# Designing an antibody Fv against a DUF2087 domain-containing protein

This site on a DUF2087 domain-containing protein from Actinomycetes mixes acidic and basic side chains across loops and helices, with little hydrophobic surface. A binder must satisfy these polar groups as it displaces their water, and a charge that attracts one can repel its neighbor.

Target sequence: MSLNRTLLDDVRAVPAPEGPDDPDHKRTLRIFSDGDRLRSIPAKRKARVSILLELLRRFEPGRRYPEREVNDILRSAHDDVATLRRELIDYRYLRREGAVYWVNERQPARDANEAQEVPEGEAAWLRALLRS

Starting Fv: VH: EVQLVQSGAEVKKPGSSVKVSCKASGGTFSKYGTSWVRQAPGQGLEWMGGISSIRGTPNYAQKFQGRVTITADESTSTAYMELSSLRSEDTAVYYCARGAPYLSTSIYSWGQGTLVTVSS VL: NFMLTQPHSVSESPGKTVTISCTRSSGDVEDYLYYWYQQRPGSAPTTVIYRRNKRPSGVPDRFSGSIDSSSNSASLTISGLKTEDEADYYCQSYDNSLSAAVFGGGTKLTVL

Predicted structure:
Amino acid sequence: MSLNRTLLDDVRAVPAPEGPDDPDHKRTLRIFSDGDRLRSIPAKRKARVSILLELLRRFEPGRRYPEREVNDILRSAHDDVATLRRELIDYRYLRREGAVYWVNERQPARDANEAQEVPEGEAAWLRALLRS
Amino acid sequence: EVQLVQSGAEVKKPGSSVKVSCKASGGTFSKYGTSWVRQAPGQGLEWMGGISSIRGTPNYAQKFQGRVTITADESTSTAYMELSSLRSEDTAVYYCARGAPYLSTSIYSWGQGTLVTVSS
Amino acid sequence: NFMLTQPHSVSESPGKTVTISCTRSSGDVEDYLYYWYQQRPGSAPTTVIYRRNKRPSGVPDRFSGSIDSSSNSASLTISGLKTEDEADYYCQSYDNSLSAAVFGGGTKLTVL
Repeated sequence: MSLNRTLLDDVRAVPAPEGPDDPDHKRTLRIFSDGDRLRSIPAKRKARVSILLELLRRFEPGRRYPEREVNDILRSAHDDVATLRRELIDYRYLRREGAVYWVNERQPARDANEAQEVPEGEAAWLRALLRS
Repeated sequence: EVQLVQSGAEVKKPGSSVKVSCKASGGTFSKYGTSWVRQAPGQGLEWMGGISSIRGTPNYAQKFQGRVTITADESTSTAYMELSSLRSEDTAVYYCARGAPYLSTSIYSWGQGTLVTVSS
Repeated sequence: NFMLTQPHSVSESPGKTVTISCTRSSGDVEDYLYYWYQQRPGSAPTTVIYRRNKRPSGVPDRFSGSIDSSSNSASLTISGLKTEDEADYYCQSYDNSLSAAVFGGGTKLTVL
């Protein structure tokens, strides 16, 4: 009796959810990305946050990463790994303890200033990411 | 639908090298890593190493450090594992596997396996 | 730098439930992810559980995964056992410090 050898491929057909449905977010990705690489890290904070959300898609929720693995993931996007890693922590997309990192499983608290710096639909998208 | 198709069986002499290929068909290759796992006859699964993505750093199990080289070629959507200084105990089925993007230690999909026989 | 220990074999009757354990020798089980593979004779492994408790499409819901902090173990549970479930089962996790996958020794499931 032949068994279904393609069962595992079905898991691979469901990628991480695409980023927030926000025109500014999509425009930022078009301007600052070239495939998996960043052309540059945006100077404007809202644009930079959009890049951070796109980078967050590279991490598996529930997985703990040593700093070396975080650096390897981020280096595939841009050489300034330290800036990207710091920003992911500062915007509370990642959490850390010592040199171990993980995707924040709680919605980041946003004060009025931060709320203006994140894309529309951030909270809904983060919920979708964590469910994936 | 993504499939991992490996090169055919090989018979090798002790002291030689083998290079097994793993071609991904369908889907995007550049963000995905490849893990290499072998299984000697009657034995369990043994992780040899992996590469986290095209631009990622290969990592090797300590047992194979210095004998194994893992590479990937984006233009052909093909990953490679080369094992040198072959011994009879390297006779095994060699599997490639693919998991989450940017990770070589997450495994979801398996190739069909490549039998490598090392005999004199 | 840790081991995953599985029983060498388990057996159970059709229609019953079996649980295969995967005990982590160091580090807290809840800090990591776990994967389970089924391998029938002569075949490549296939994934039946990923990321602790998720099933790939097409895997019956009688397969489930869990973790238990008190025993520091991950488990694969198969309910409503069928004769086609007879296979070798492997758990897998990862070593953060080495960036390496770690497999359990495997469990032969016999359905009598």

All structures and binding effects described here are computed, and nothing has been measured. H: and L: mark heavy- and light-chain residues, numbered sequentially along each chain; target residues have no prefix. Each round modifies the current lead, initially the starting Fv.

Round 1. The substitutions are H:Y32Q and H:T57R. H:Y32 rests against R12, while H:T57 has no lasting target contact. Predicted affinity is about unchanged, and neither is kept. The pose shifts, H:Q32 loses steady contact, and H:R57 only grazes D72, suggesting that the packing against R12 is dispensable.

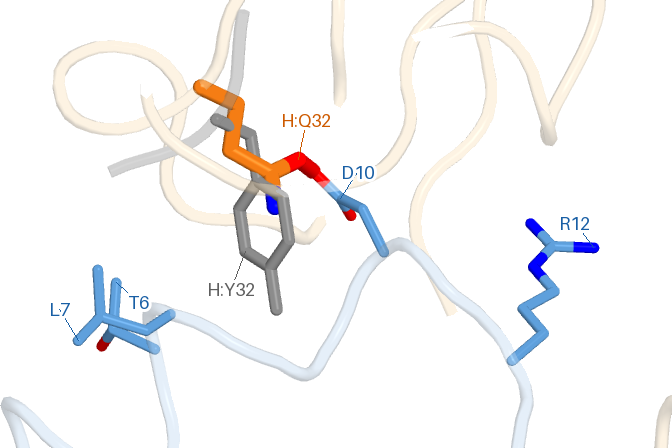
H:Y32Q near L7, D10 and R12, with the old side chain gray, the new one orange and target residues blue. In every panel, a dashed line is a polar contact in that particular model; the description keeps to bonds found in a majority of the models.

Round 2. H:S30G changes a serine that brushes D36, and H:S106D changes a CDR-H3 serine that hydrogen-bonds to E60. The variant is predicted to bind far worse and is dropped. No reliable pose emerges. Repulsion between the aspartate and E60 is plausible, though the glycine may contribute.

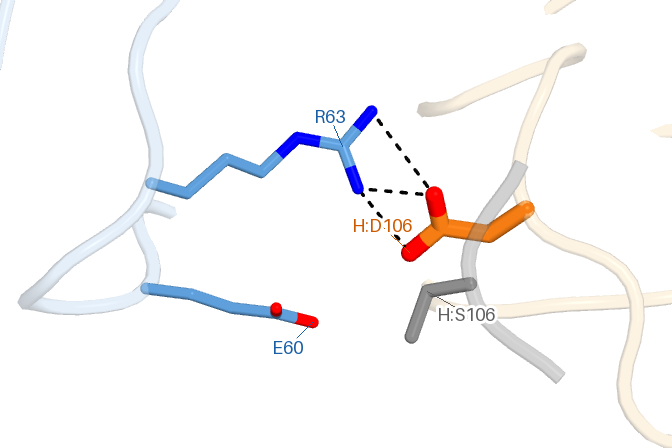
H:S106D beside E60 and R63.

Round 3. L:P56V replaces a proline lying against V11, and L:S99Y replaces a CDR-L3 serine that hydrogen-bonds to R68 and E69. Predicted affinity falls, so the current lead stays. The new contacts are uncertain. Tyrosine may be too bulky for the serine's polar niche, or losing proline may loosen CDR-L2.

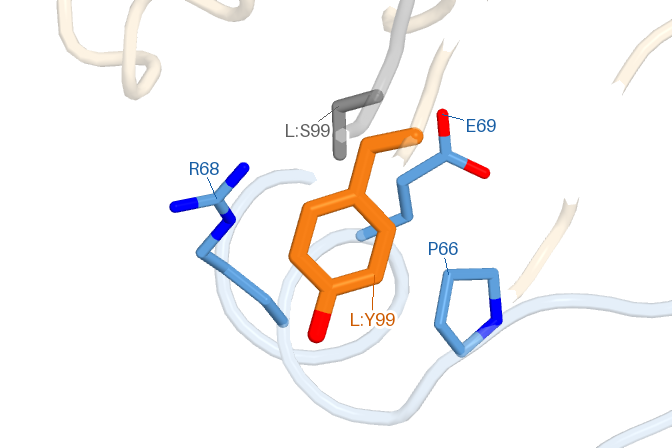
L:S99Y with P66, R68 and E69.

Round 4. H:Y102N and L:Y35H exchange two tyrosines. H:Y102 hydrogen-bonds to D36 and leans on R58, while L:Y35 hydrogen-bonds to E60. The pair is computed to be strongly unfavorable and is discarded. The complex cannot be modelled with confidence, but the shorter side chains probably struggle to reach the same partners.

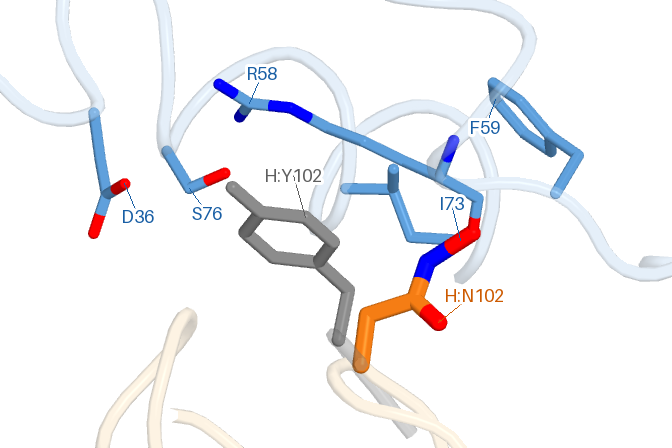
H:Y102N among D36, R58, I73 and S76.

Round 5. H:K31S alters a lysine at the fringe of D36, and L:L33G removes a CDR-L1 side chain covering G62 and R63. Predicted affinity falls sharply, and both are set aside. Although the pose is unresolved, glycine could leave a gap against the target loop and make CDR-L1 more flexible.

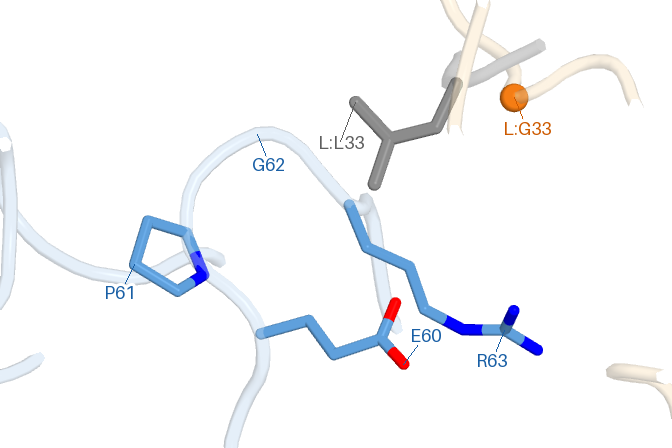
L:L33G against the loop from E60 to R63.

Round 6. H:L103G and L:Y94L affect two residues that press against R63; the leucine also meets E60 and Y65. Together they are predicted to diminish binding and are not retained. In a shifted pose, L:L94 still contacts R63, but H:G103 hardly reaches it. L:N96 moves its packing from P66 to R64, and H:K31 settles against D36. These gains apparently fail to replace the lost nonpolar bulk.

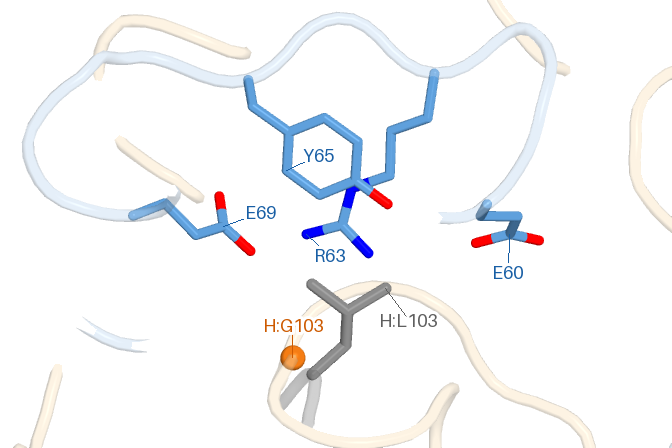
H:L103G with E60, R63, Y65 and E69.

Round 7. H:T105D changes a threonine hydrogen-bonded to R63, and L:D31F changes an aspartate salt-bridged to R64. The combination is predicted to be very harmful, leaving the current lead in place. There is no dependable structure to explain why. The new aspartate might be repelled by nearby E69, or phenylalanine might suit the polar rim poorly.

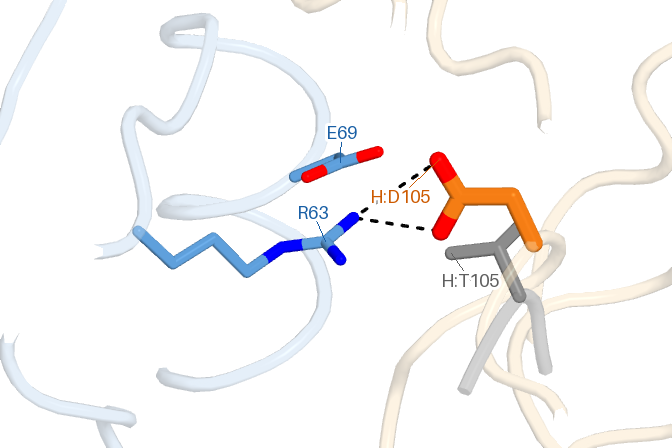
H:T105D near R63 and E69.

Round 8. H:K31S, at the edge of D36, is now paired with H:A100K, where alanine sits against E60. The pair is predicted to be harmless but offers no gain and is not kept. The pose shifts, with H:S31 skimming D36 and H:K100 skimming R57, F59 and E60. The L:D31 salt bridge and the L:N96 hydrogen bond to R64 both disappear, so neither seems indispensable. Tolerance of H:S31 here points toward L:L33G as the likelier problem in round 5.

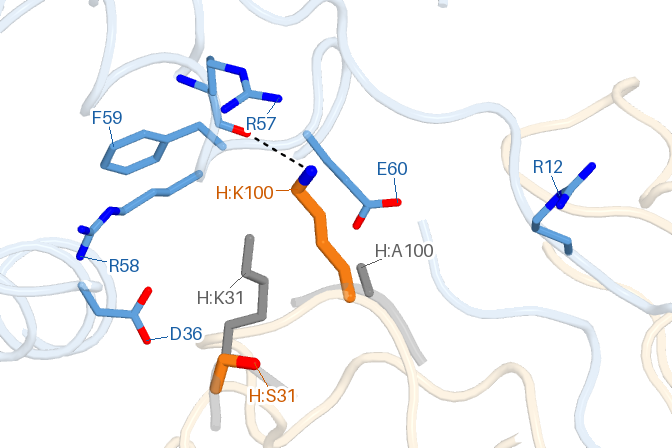
H:A100K and H:K31S with D36, R57, F59 and E60.

Round 9. H:R55Y replaces a CDR-H2 arginine close to the similarly charged R37, and H:T105N replaces the threonine bonded to R63. Predicted affinity rises, and this variant becomes the current lead. H:Y55 lies against S76, while H:N105 hydrogen-bonds to both R63 and E69. As the pose shifts, L:Y94 gains a hydrogen bond to R63 and L:N96 packs against R64, but H:A100, H:S106 and H:Y108 lose their interactions with E60. Relief of repulsion may help, as may an amide that both accepts and donates hydrogen bonds; their shares cannot be separated.

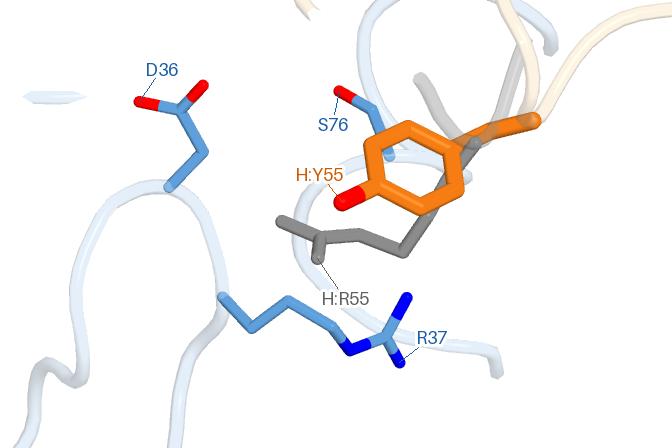
H:R55Y with D36, R37 and S76.

Round 10. H:G99F adds a ring at a CDR-H3 position without steady target contact, and H:N105H replaces the amide linking R63 and E69. The result is predicted to bind much worse than the current lead and is dropped. Its placement is uncertain. Phenylalanine could distort the loop, and histidine may not reproduce the amide's geometry.

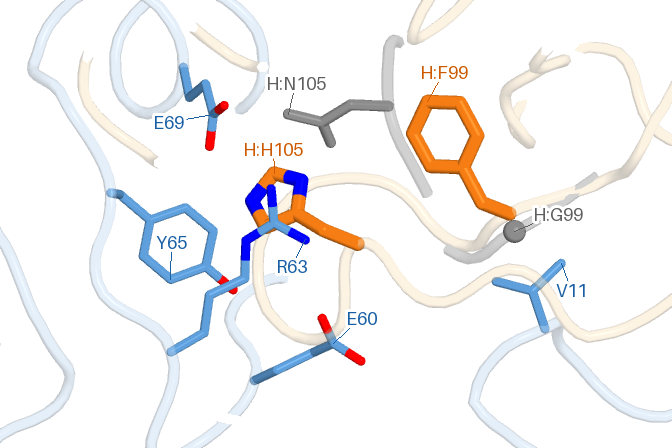
H:N105H and H:G99F laid onto the earlier design's pose, near V11, E60, R63 and E69.

Round 11. H:G26M changes a glycine with no persistent contact, and H:Y102Q changes the tyrosine that bonds to D36 and now lies against R58, I73 and S76. Predicted affinity falls steeply, and neither is kept. No trustworthy pose is available. As in round 4, an amide probably cannot replace the ring's broad packing, although a second substitution clouds both cases.

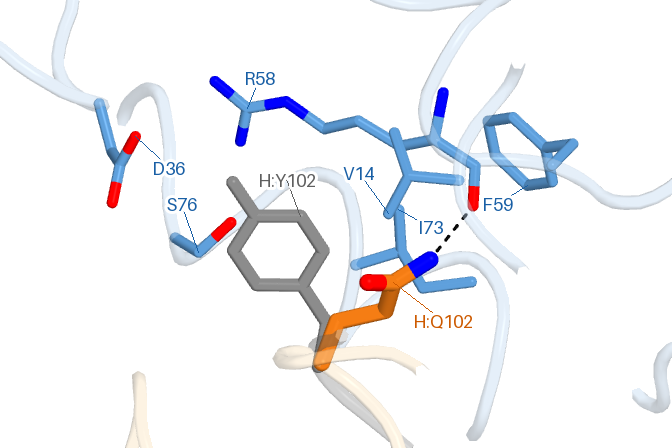
H:Y102Q among D36, R58, I73 and S76.

Round 12. L:D31T and L:Y32Q alter neighbors in CDR-L1: the aspartate pairs with R64, and the tyrosine lightly touches G62 and R64. They are predicted to boost binding, and both enter the current lead. L:T31 makes only glancing contact, but L:Q32 lies along R63 and hydrogen-bonds to the R64 backbone. Elsewhere, H:Y102 adds packing against D36, and E60 gains packing from L:L33 and a hydrogen bond from L:Y35. A closer fit seems to outweigh the lost salt bridge.

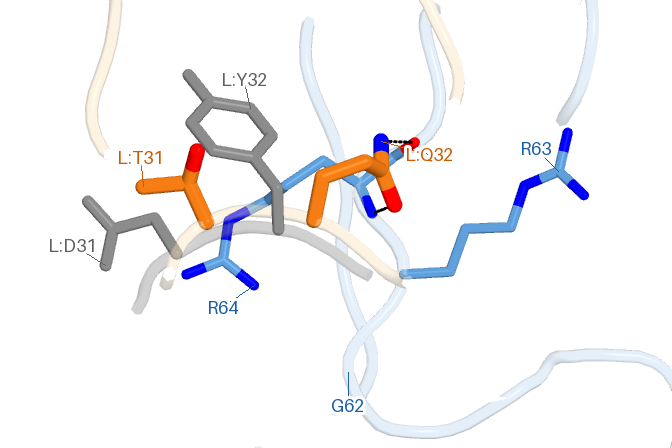
L:Y32Q and L:D31T beside G62, R63 and R64.

Round 13. H:Y108K replaces a tyrosine resting on A13, and L:S99E replaces the serine that contacts R68 and hydrogen-bonds to E69. This is computed to be highly unfavorable, so the current lead stands. The pose shifts, and H:K108 only brushes R12 and A13. L:E99 forms a salt bridge with R68 but also approaches E69. That repulsion and the lost aromatic packing may outweigh both the bridge and new CDR-H2 contacts with D72 and S76.

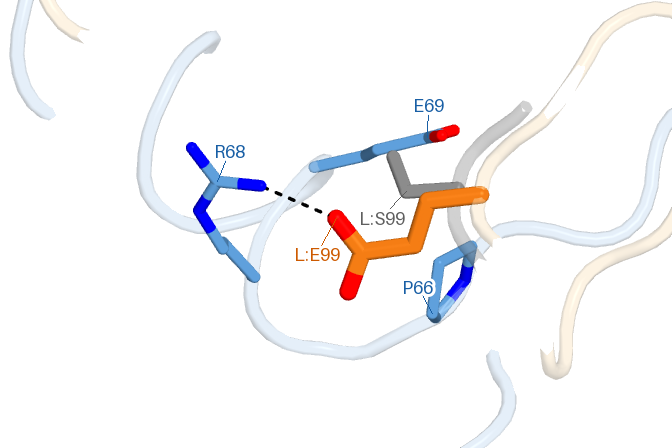
L:S99E with P66, R68 and E69.

Round 14. L:L33E changes the leucine covering E60, G62 and R63, and L:Y94R changes the tyrosine that packs against and hydrogen-bonds to R63. The pair is predicted to diminish binding greatly and is discarded. The Fv adopts a different pose, with L:R94 paired with D9, and L:E33 paired with R68 but close to D10 and D72. The new charges probably fit poorly around the original loop.

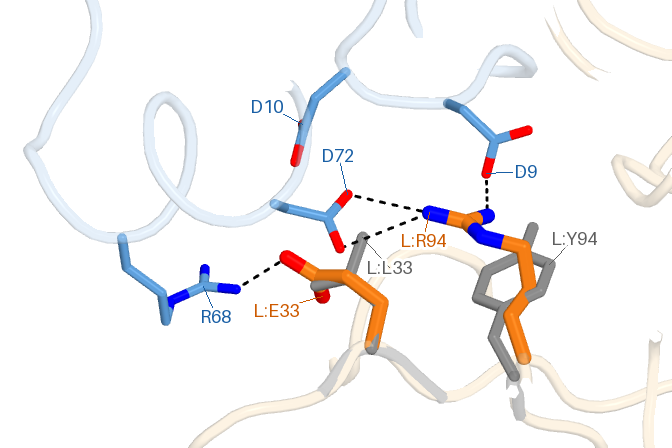
L:L33E and L:Y94R near D9, D10, R68 and D72, with the old binder laid onto the new pose.

The best design comes from round 12 and carries H:R55Y, H:T105N, L:D31T and L:Y32Q. It is predicted to bind far better than the starting Fv, and its interface is modelled with confidence.

Final Fv: VH: EVQLVQSGAEVKKPGSSVKVSCKASGGTFSKYGTSWVRQAPGQGLEWMGGISSIYGTPNYAQKFQGRVTITADESTSTAYMELSSLRSEDTAVYYCARGAPYLSNSIYSWGQGTLVTVSS VL: NFMLTQPHSVSESPGKTVTISCTRSSGDVETQLYYWYQQRPGSAPTTVIYRRNKRPSGVPDRFSGSIDSSSNSASLTISGLKTEDEADYYCQSYDNSLSAAVFGGGTKLTVL

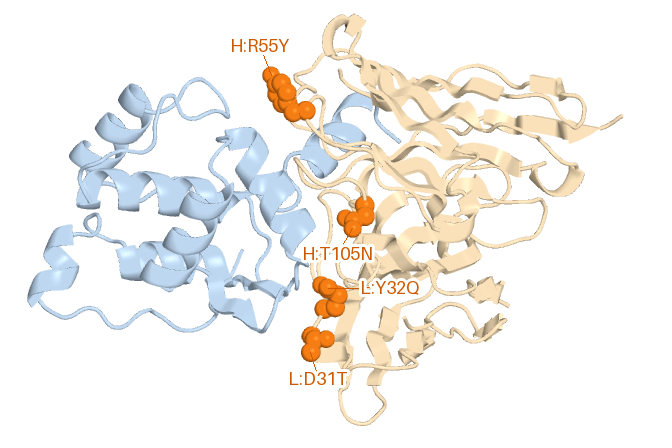
The final complex, with the target pale blue, the binder pale orange and side chains that differ from the start as orange spheres.

The predictions favor a binder that surrounds the stretch from E60 to E69 with neutral hydrogen-bonding groups. Amides suit H:105, which links R63 and E69, and L:32 and L:96, which reach the R64 backbone. Tyrosines at L:35 and L:94 engage E60 and R63, and a small serine at L:99 fits beside R68 and E69. Packing appears to need an aromatic ring at H:102, spanning D36, R58, I73 and S76, and leucine-like bulk at L:33 and H:103, the latter finally resting on E69 and I73. Neutral tyrosine is compatible with H:55, though it is not a main contact in the final model.

The predictions disfavor shrinking those packing residues, enlarging H:105 or L:99, and placing acids near E60 or E69. On this mixed surface, a salt bridge seems to matter less than close fit without like charges nearby. Because all substitutions come in pairs, these preferences for individual positions remain inferences.